# Designing a nanobody against a Nocardia Ig-like domain-containing protein

Target, an Ig-like domain-containing protein from Nocardia: MRIGYIASACLLLAATSVGQALCSGSAAAATPSNCTSSLVGRGAMAYCADSNGGSYRATAICVSFDGTQQIPRSAPNWVYDGSSLVTCPEFTVETTAGIETRDY

Starting nanobody, numbered sequentially along the chain: QVQLVESGGGLVRTGGSLRLSCAASGSISGSNIRKWYRQAPGLQREWIATIFPRGPATYASSVEGRFTGSRENEETVYLYLNNLEPEDTAVYYCEVDLVVENQYYWGQGTQVTVSS

The two are predicted to dock like this:
């Protein structure tokens, strides 16, 4: 289960019943940062240096050989680190690289 | 066989502008797609722009709004570099994609150096 956002370590919880404050040290997930993308091989690559608990994937615009159709593609899996890769289908040309990000 | 020649590079100050040219010679059949790449020392080659036979160009986010690609004709395209920054220093390469022939050709590149 992923937490889109949650309070960081803190003691919001009052220690009313001699209890003690318990802090869950989970930082809220956020959108990846320091991201780059480029055309690589027959597709595109994306990389974010800091995922911030979120995820990202490479995107590409692939254009048909006659130039009349633009076919957007996204990598099938979201990643939390490392490179994401998407490949343009046969009979298309990779023309534009991009990145999709999300905070989970 | 196609040969590409890039030109127009040089030394400019931060905030300056340059126009790069990419001229293709040889047998160019059908529509062609031109791409601009750059490579700074020690870094991987980076795609920066794609110029289609017709319609607007597309750009990498690192240069969008500052660089403008245009096509003069089937043989020649330009890349206008505006608001140059030191991190734009690189060798700029033009690639032609002859889609029908499934072949890619590259020029020798033109050096752009942006001083602080």
């Amino acid at each position: 289960m992923r937490i889109g956002y949650i309070a960081s370590a803190c003691l919001l919880l009052a220690a009313t019943s001699v209890g003690q404050a318990l802090c869950s040290g989970s930082a809220a997930a956020a959108t990846p940062s320091n991201c780059t993308s480029s055309l690589v091989g027959r597709g595109a690559m994306a990389y974010c240096a800091d995922s911030n608990g979120g995820s990202y994937r490479a995107t590409a615009i692939c254009v048909s050989f006659d130039g009349t159709q633009q076919i957007p593609r996204s990598a099938p899996n979201w990643v939390y680190d490392g490179s994401s890769l998407v490949t343009c289908p046969e009979f298309t040309v990779e023309t534009t690289a991009g990145i999709e990000t999300r905070d989970y | 066989q196609v040969q590409l020649v890039e030109s127009g590079g040089g030394l400019v100050r931060t905030g300056g502008s340059l126009r790069l040219s990419c001229a293709a010679s040889g047998s160019i059949s059908g529509s062609n797609i031109r791409k601009w790449y750059r490579q700074a020392p020690g870094l991987q080659r980076e795609w920066i722009a794609t110029i289609f036979p017709r319609g607007p160009a597309t750009y990498a986010s690192s240069v969008e709004g500052r660089f403008t690609g245009s096509r003069e004709n089937e043989e020649t395209v330009y890349l206008y570099l505006n608001n140059l920054e030191p991190e734009d220093t690189a060798v700029y390469y033009c690639e032609v994609d002859l889609v029908v022939e499934n072949q890619y050709y590259w020029g020798q590149g033109t050096q752009v150096t942006v001083s602080s």

All structures and effects here are computed predictions, judged at the binding interface rather than measured.

## Round 1

After D97F+Y104N, does predicted binding go down? No, it goes up. The starting nanobody has no reliable pose, but this variant docks with Phe97 in CDR3 against the target's Phe65, while Asn104 makes no lasting contact. An aromatic ring plausibly suits that hydrophobic neighbour better than aspartate, though the two substitutions arrive together. This design becomes the reference.

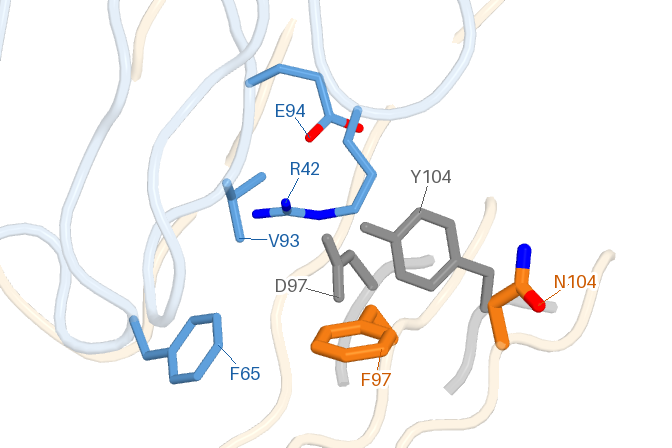
D97F+Y104N near target Arg42, Phe65, Val93 and Glu94, with old side chains gray, new ones orange and target residues blue. Each close-up shows one of several predicted models, with close polar atoms joined by dashes; the description keeps to bonds found in a majority of the models.

## Round 2

Is predicted binding lost with F52Y? Yes, it declines. In the reference, Phe52 in CDR2 rests on the target's Val63 and Gly67; with tyrosine, the nanobody cannot be placed reliably. The added hydroxyl may fit poorly in this particular pose.

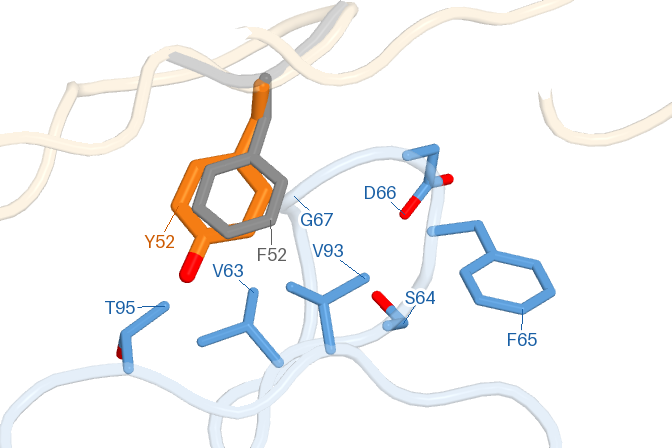
F52Y laid onto the earlier pose, near target Val63, Gly67 and Thr95.

## Round 3

Does K35F+F52Y+P53L+R54Q improve or worsen predicted binding? It worsens it greatly, and no dependable pose remains. In the reference, Lys35 in CDR1 forms a salt bridge with the target's Glu94 and a hydrogen bond to its backbone. In CDR2, Pro53 leans on the target's Asp66, and Arg54 binds that residue through both charge and backbone. Phenylalanine and glutamine cannot supply those salt bridges, but no single substitution can be blamed.

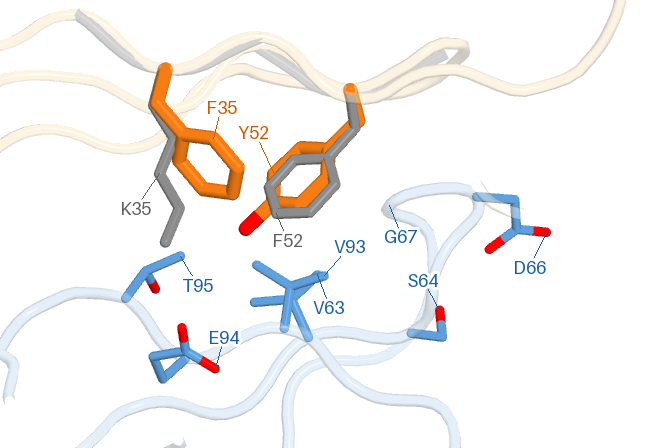
K35F and F52Y laid onto the earlier pose, near target Val63, Gly67 and Glu94.

## Round 4

Does G55K reduce the nanobody's predicted hold on the target? Yes, sharply. Gly55 in CDR2 only grazes the target's Asp66, Gly67 and Thr68, and the lysine variant has no convincing pose. Despite the acidic neighbour, there may be no room for a long side chain, or the turn may need glycine's flexibility.

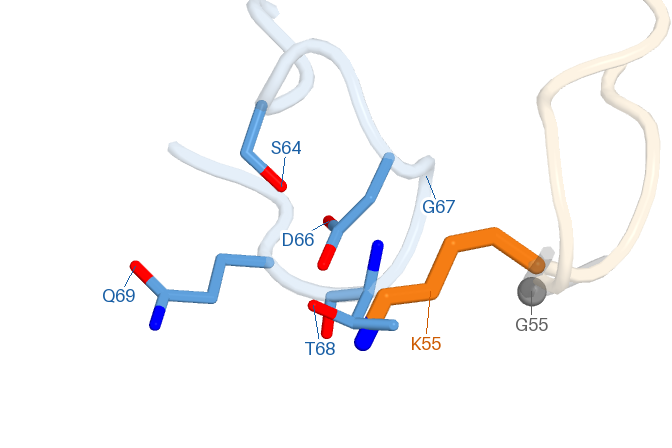
G55K laid onto the earlier pose, beside target Asp66, Gly67 and Thr68.

## Round 5

After N104Y, does predicted binding go down? Yes, it does. Unlike asparagine, the restored CDR3 tyrosine hydrogen-bonds to the target's Glu94. However, the nanobody's Pro53 loses its contact with target Asp66, and Arg54 loses its salt bridge and backbone hydrogen bond there. The gain in one loop seems to cost more in another, so Asn104 stays.

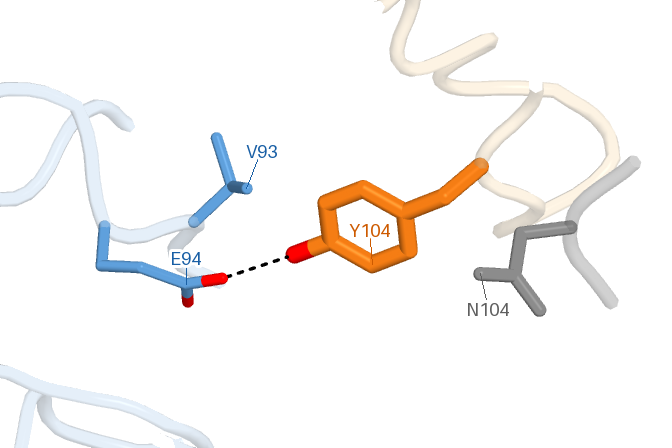
N104Y beside target Val93 and Glu94.

## Round 6

Is predicted binding lost with P53I? Yes, it declines steeply. Pro53 lies against the target's Asp66, whereas the isoleucine variant finds no reliable pose. Proline's rigid ring may help hold CDR2 in the shape this arrangement needs.

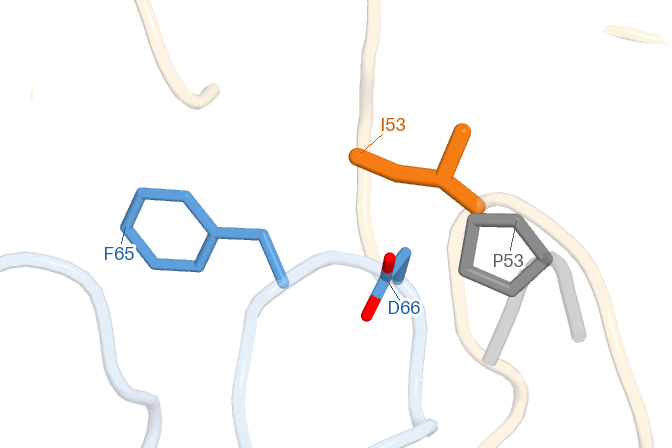
P53I beside target Phe65 and Asp66.

## Round 7

Does P53I+N104Y improve or worsen predicted binding? It worsens it, though less than P53I alone. Ile53 trades proline's contact with target Asp66 for one with Phe65, and Tyr104 again hydrogen-bonds to the target's Glu94, perhaps helping to preserve a pose. The nanobody's Arg54, however, loses its backbone bond to target Asp66 and its contact with Thr68.

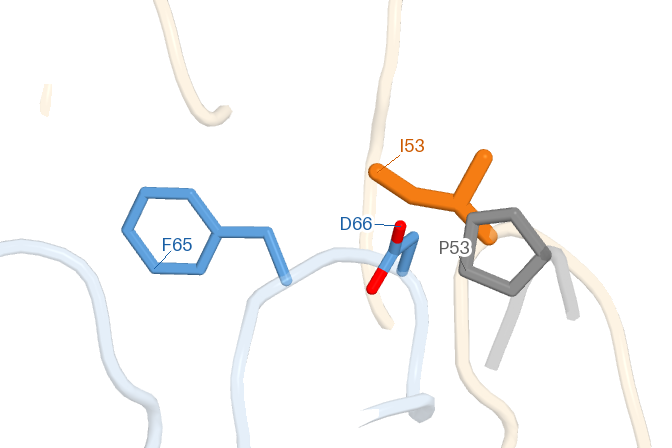
P53I beside target Phe65 and Asp66.

## Round 8

Does F52L reduce the predicted hold? Yes, the hold weakens. The nanobody shifts, and Leu52 meets the target's Thr95 instead of Val63 and Gly67. Its Lys35, Trp47 and Thr50 find new contacts, but Ile33 leaves target Phe65, Trp47 leaves Thr95 and Pro53 leaves Asp66. Leucine probably cannot replace the ring's broad, flat surface.

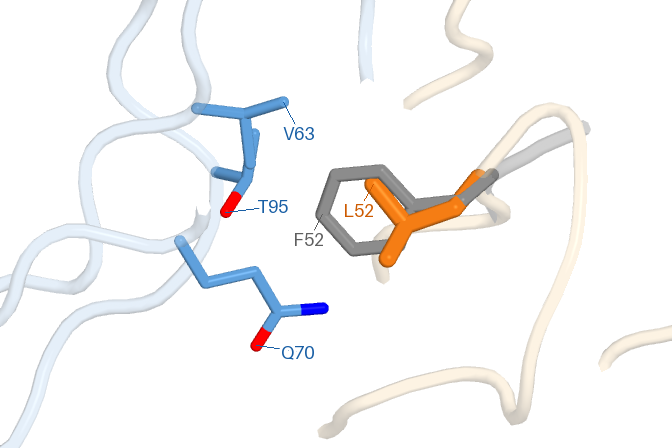
F52L with the old binder laid onto the new pose, near target Val63, Gln70 and Thr95.

## Round 9

After F52Y+P53I+N102Y+N104Y, does predicted binding go down? No, it rises greatly, in a shifted pose. Tyr52 leaves the target's Val63 and Gly67 and hydrogen-bonds to Thr95 and Thr96. In CDR3, where neither asparagine made a lasting contact, Tyr102 now rests on target Phe65, and Tyr104 lies against Glu94 and hydrogen-bonds to it. Ile53 has no stable partner, and Arg54 gives up its backbone bond to target Asp66.

Three of these substitutions were each unfavourable alone. N102Y is the newcomer, but it is never tested by itself, so the credit belongs to the combination. All four enter the reference.

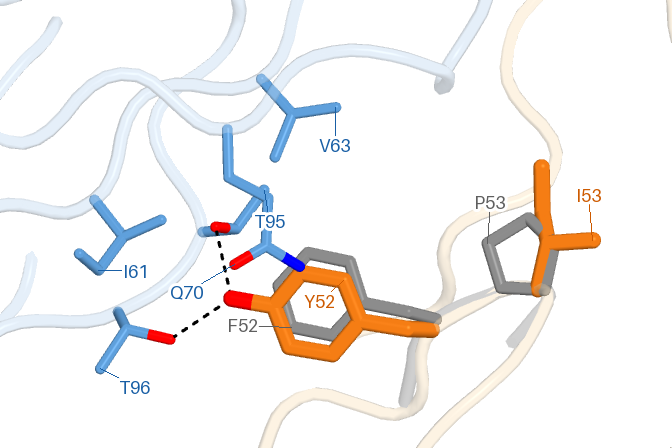
F52Y and P53I with the old binder laid onto the new pose, near target Val63, Thr95 and Thr96.

## Round 10

Is predicted binding lost with Y52E+Y102W? Yes, it declines severely, leaving no trustworthy pose. Glutamate replaces the ring on target Thr95 with a charge, while tryptophan brings a larger ring to the position touching target Phe65. Either could be responsible.

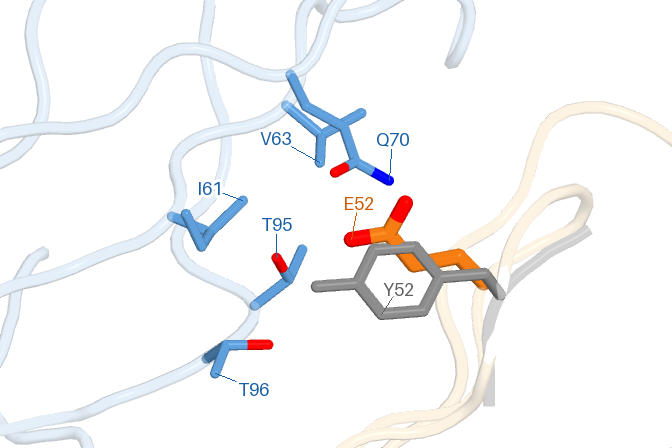
Y52E laid onto the earlier pose, near target Val63, Thr95 and Thr96.

## Round 11

Does P56R improve or worsen predicted binding? It improves it. Pro56 in CDR2 has no lasting contact, but arginine lies against the target's Gly67 and hydrogen-bonds to its backbone. A long hydrogen-bond donor plausibly suits a loop whose glycine leaves the backbone accessible. The pose shifts too: the nanobody's Ile33 moves from target Val63 and Thr95 to Phe65 and Val93, and Trp47 moves from Thr96 to Thr95. Arg56 joins the reference.

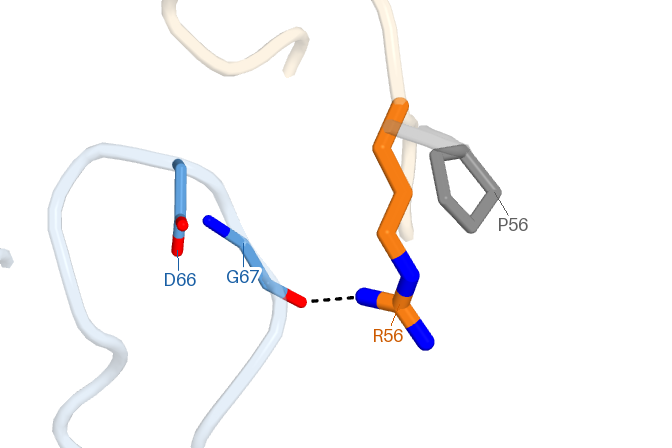
P56R with the old binder laid onto the new pose, beside target Asp66 and Gly67.

## Round 12

Does Y102R reduce the predicted hold? Yes, it is reduced. Tyr102 now contacts the target's Arg42 and Phe65 and hydrogen-bonds to the backbone of Phe91. Arginine merely brushes the target's Glu90 and Phe91. Losing the ring's contacts is the likely cost, and a positive charge may also be unwelcome near Arg42.

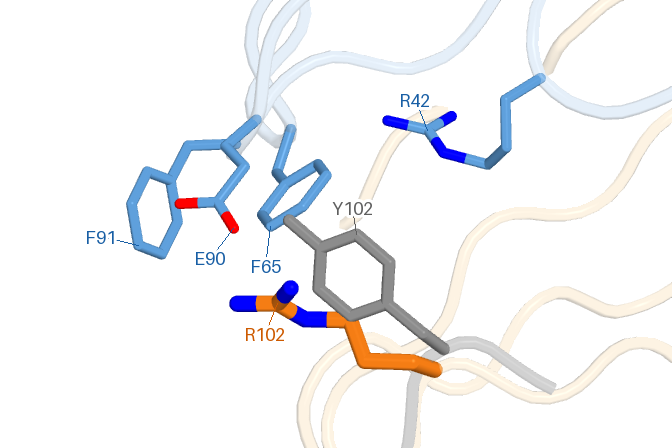
Y102R among target Arg42, Phe65, Glu90 and Phe91.

## Round 13

After R54F, does predicted binding go down? No, it stays about level. In this pose Arg54 no longer has a stable partner, so little is given up. Phe54 touches the target's Asp66, and the nanobody's Gln44 gains a hydrogen bond to target Ser38, but neither brings a clear benefit. The reference keeps Arg54.

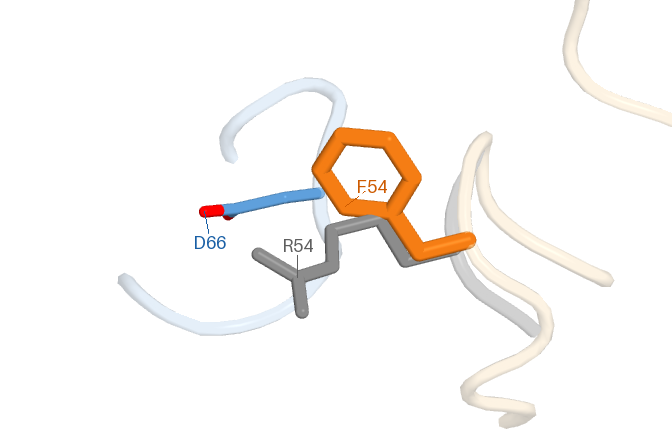
R54F beside target Asp66.

## Round 14

Is predicted binding lost with Y52L? Yes, it declines sharply. In the reference, Tyr52 spans the target's Val63, Phe65, Asp66, Gly67 and Val93, whereas leucine reaches only Thr95. The nanobody shifts, and despite new contacts from Lys35 and Trp47, its Ile33 loses target Phe65 and Ile53 loses a backbone hydrogen bond to that residue. As in round 8, a ring seems needed to keep CDR2 seated.

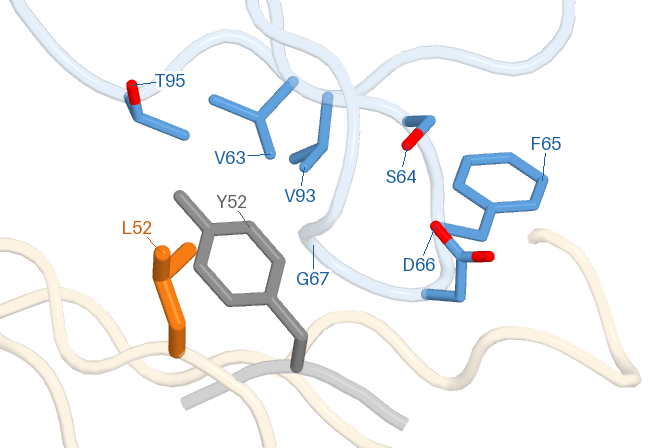
Y52L near target Val63, Phe65, Gly67, Val93 and Thr95.

## Round 15

Does Y52F+Y102D improve or worsen predicted binding? It worsens it. Phe52 keeps the tyrosine's contacts and adds target Thr95. Asp102 forms a salt bridge with the target's Arg42, and Tyr104 gains a hydrogen bond there, but position 102 no longer touches Phe65 or bonds to Phe91. That loss is the likelier cause, as round 12 also suggests, although the two substitutions are not separated.

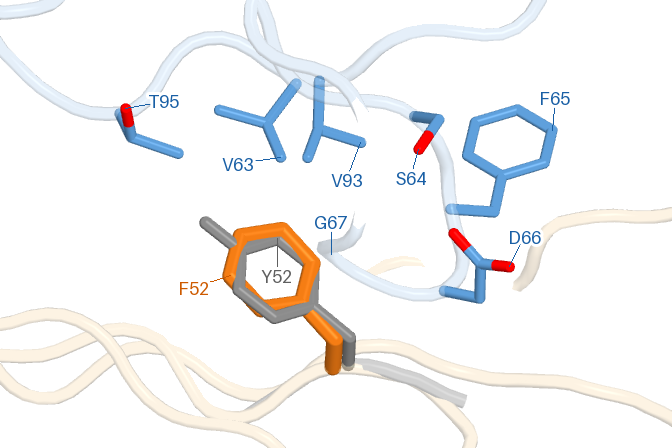
Y52F near target Val63, Phe65, Gly67, Val93 and Thr95.

## Round 16

Does K35F+I53M+R56I+V99Y reduce the predicted hold? Yes, drastically, and no reliable pose is found. Phenylalanine cannot reproduce Lys35's bonds to target Glu94, nor isoleucine the hydrogen bond from Arg56 to target Gly67. Ile53 and CDR3's Val99 both touch the target's Phe65, so their replacements may disturb that fit as well. The individual effects cannot be told apart.

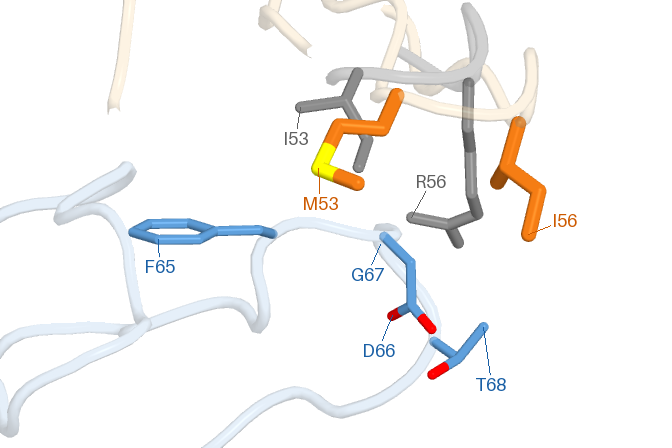
I53M and R56I beside target Phe65, Asp66, Gly67 and Thr68.

## Round 17

After K35W+Y102I, does predicted binding go down? Yes, a long way, again without a dependable pose. Tryptophan removes the positive charge facing target Glu94, and isoleucine lacks the ring and hydroxyl with which Tyr102 engages target Arg42, Phe65 and Phe91. Both changes probably matter, but neither is tested alone.

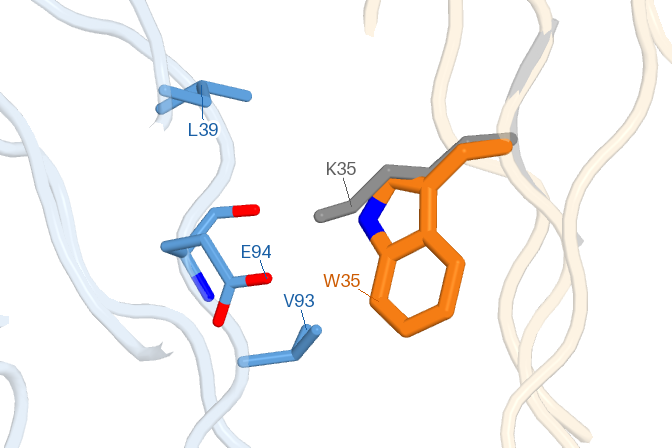
K35W laid onto the earlier pose, near target Leu39, Val93 and Glu94.

## What the target wants from a binder

The best design is the reference from round 11, carrying F52Y+P53I+P56R+D97F+N102Y, with position 104 back to tyrosine. It has a confidently modelled interface and far better predicted binding than the start.

Final sequence: QVQLVESGGGLVRTGGSLRLSCAASGSISGSNIRKWYRQAPGLQREWIATIYIRGRATYASSVEGRFTGSRENEETVYLYLNNLEPEDTAVYYCEVFLVVEYQYYWGQGTQVTVSS

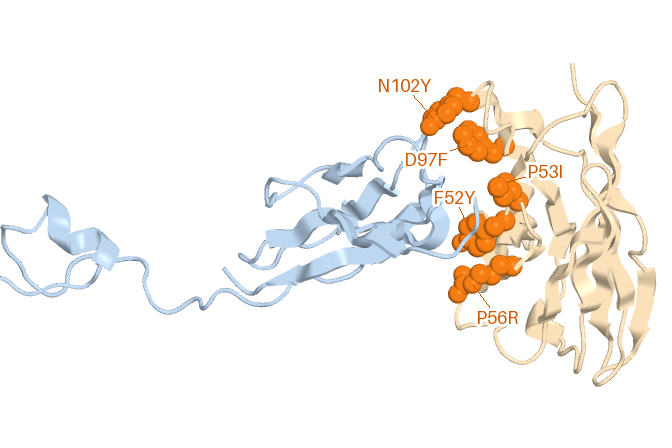
The final complex, with the target pale blue, the nanobody pale orange and side chains that differ from the start as orange spheres.

The predictions favor surrounding the target's Phe65 with hydrophobic and aromatic side chains, here the nanobody's Ile33, Tyr52, Ile53, Phe97, Val99 and Tyr102. Position 52 does best with a ring, and position 102 with a tyrosine that also reaches target Arg42 and the Phe91 backbone. Framework residues Tyr37 and Trp47 cover the target's Leu39.

They also favor polar anchors around this patch: Lys35 and Tyr104 for the target's Glu94, Arg56 for the Gly67 backbone, and the Ile53 backbone paired with that of Phe65. The nanobody's Glu95 sits near the like-charged target Glu94, a possible weakness left untested. Position 54 tolerates either arginine or phenylalanine in the final pose.

The predictions argue against leucine at 52, charged residues at 102 and, in the earlier pose, lysine at 55. Aromatic replacements for Lys35 also look risky, although they always come with other changes. Finally, context matters: Tyr52, Ile53 and Tyr104 each lower predicted binding when introduced alone, yet all belong to the best design.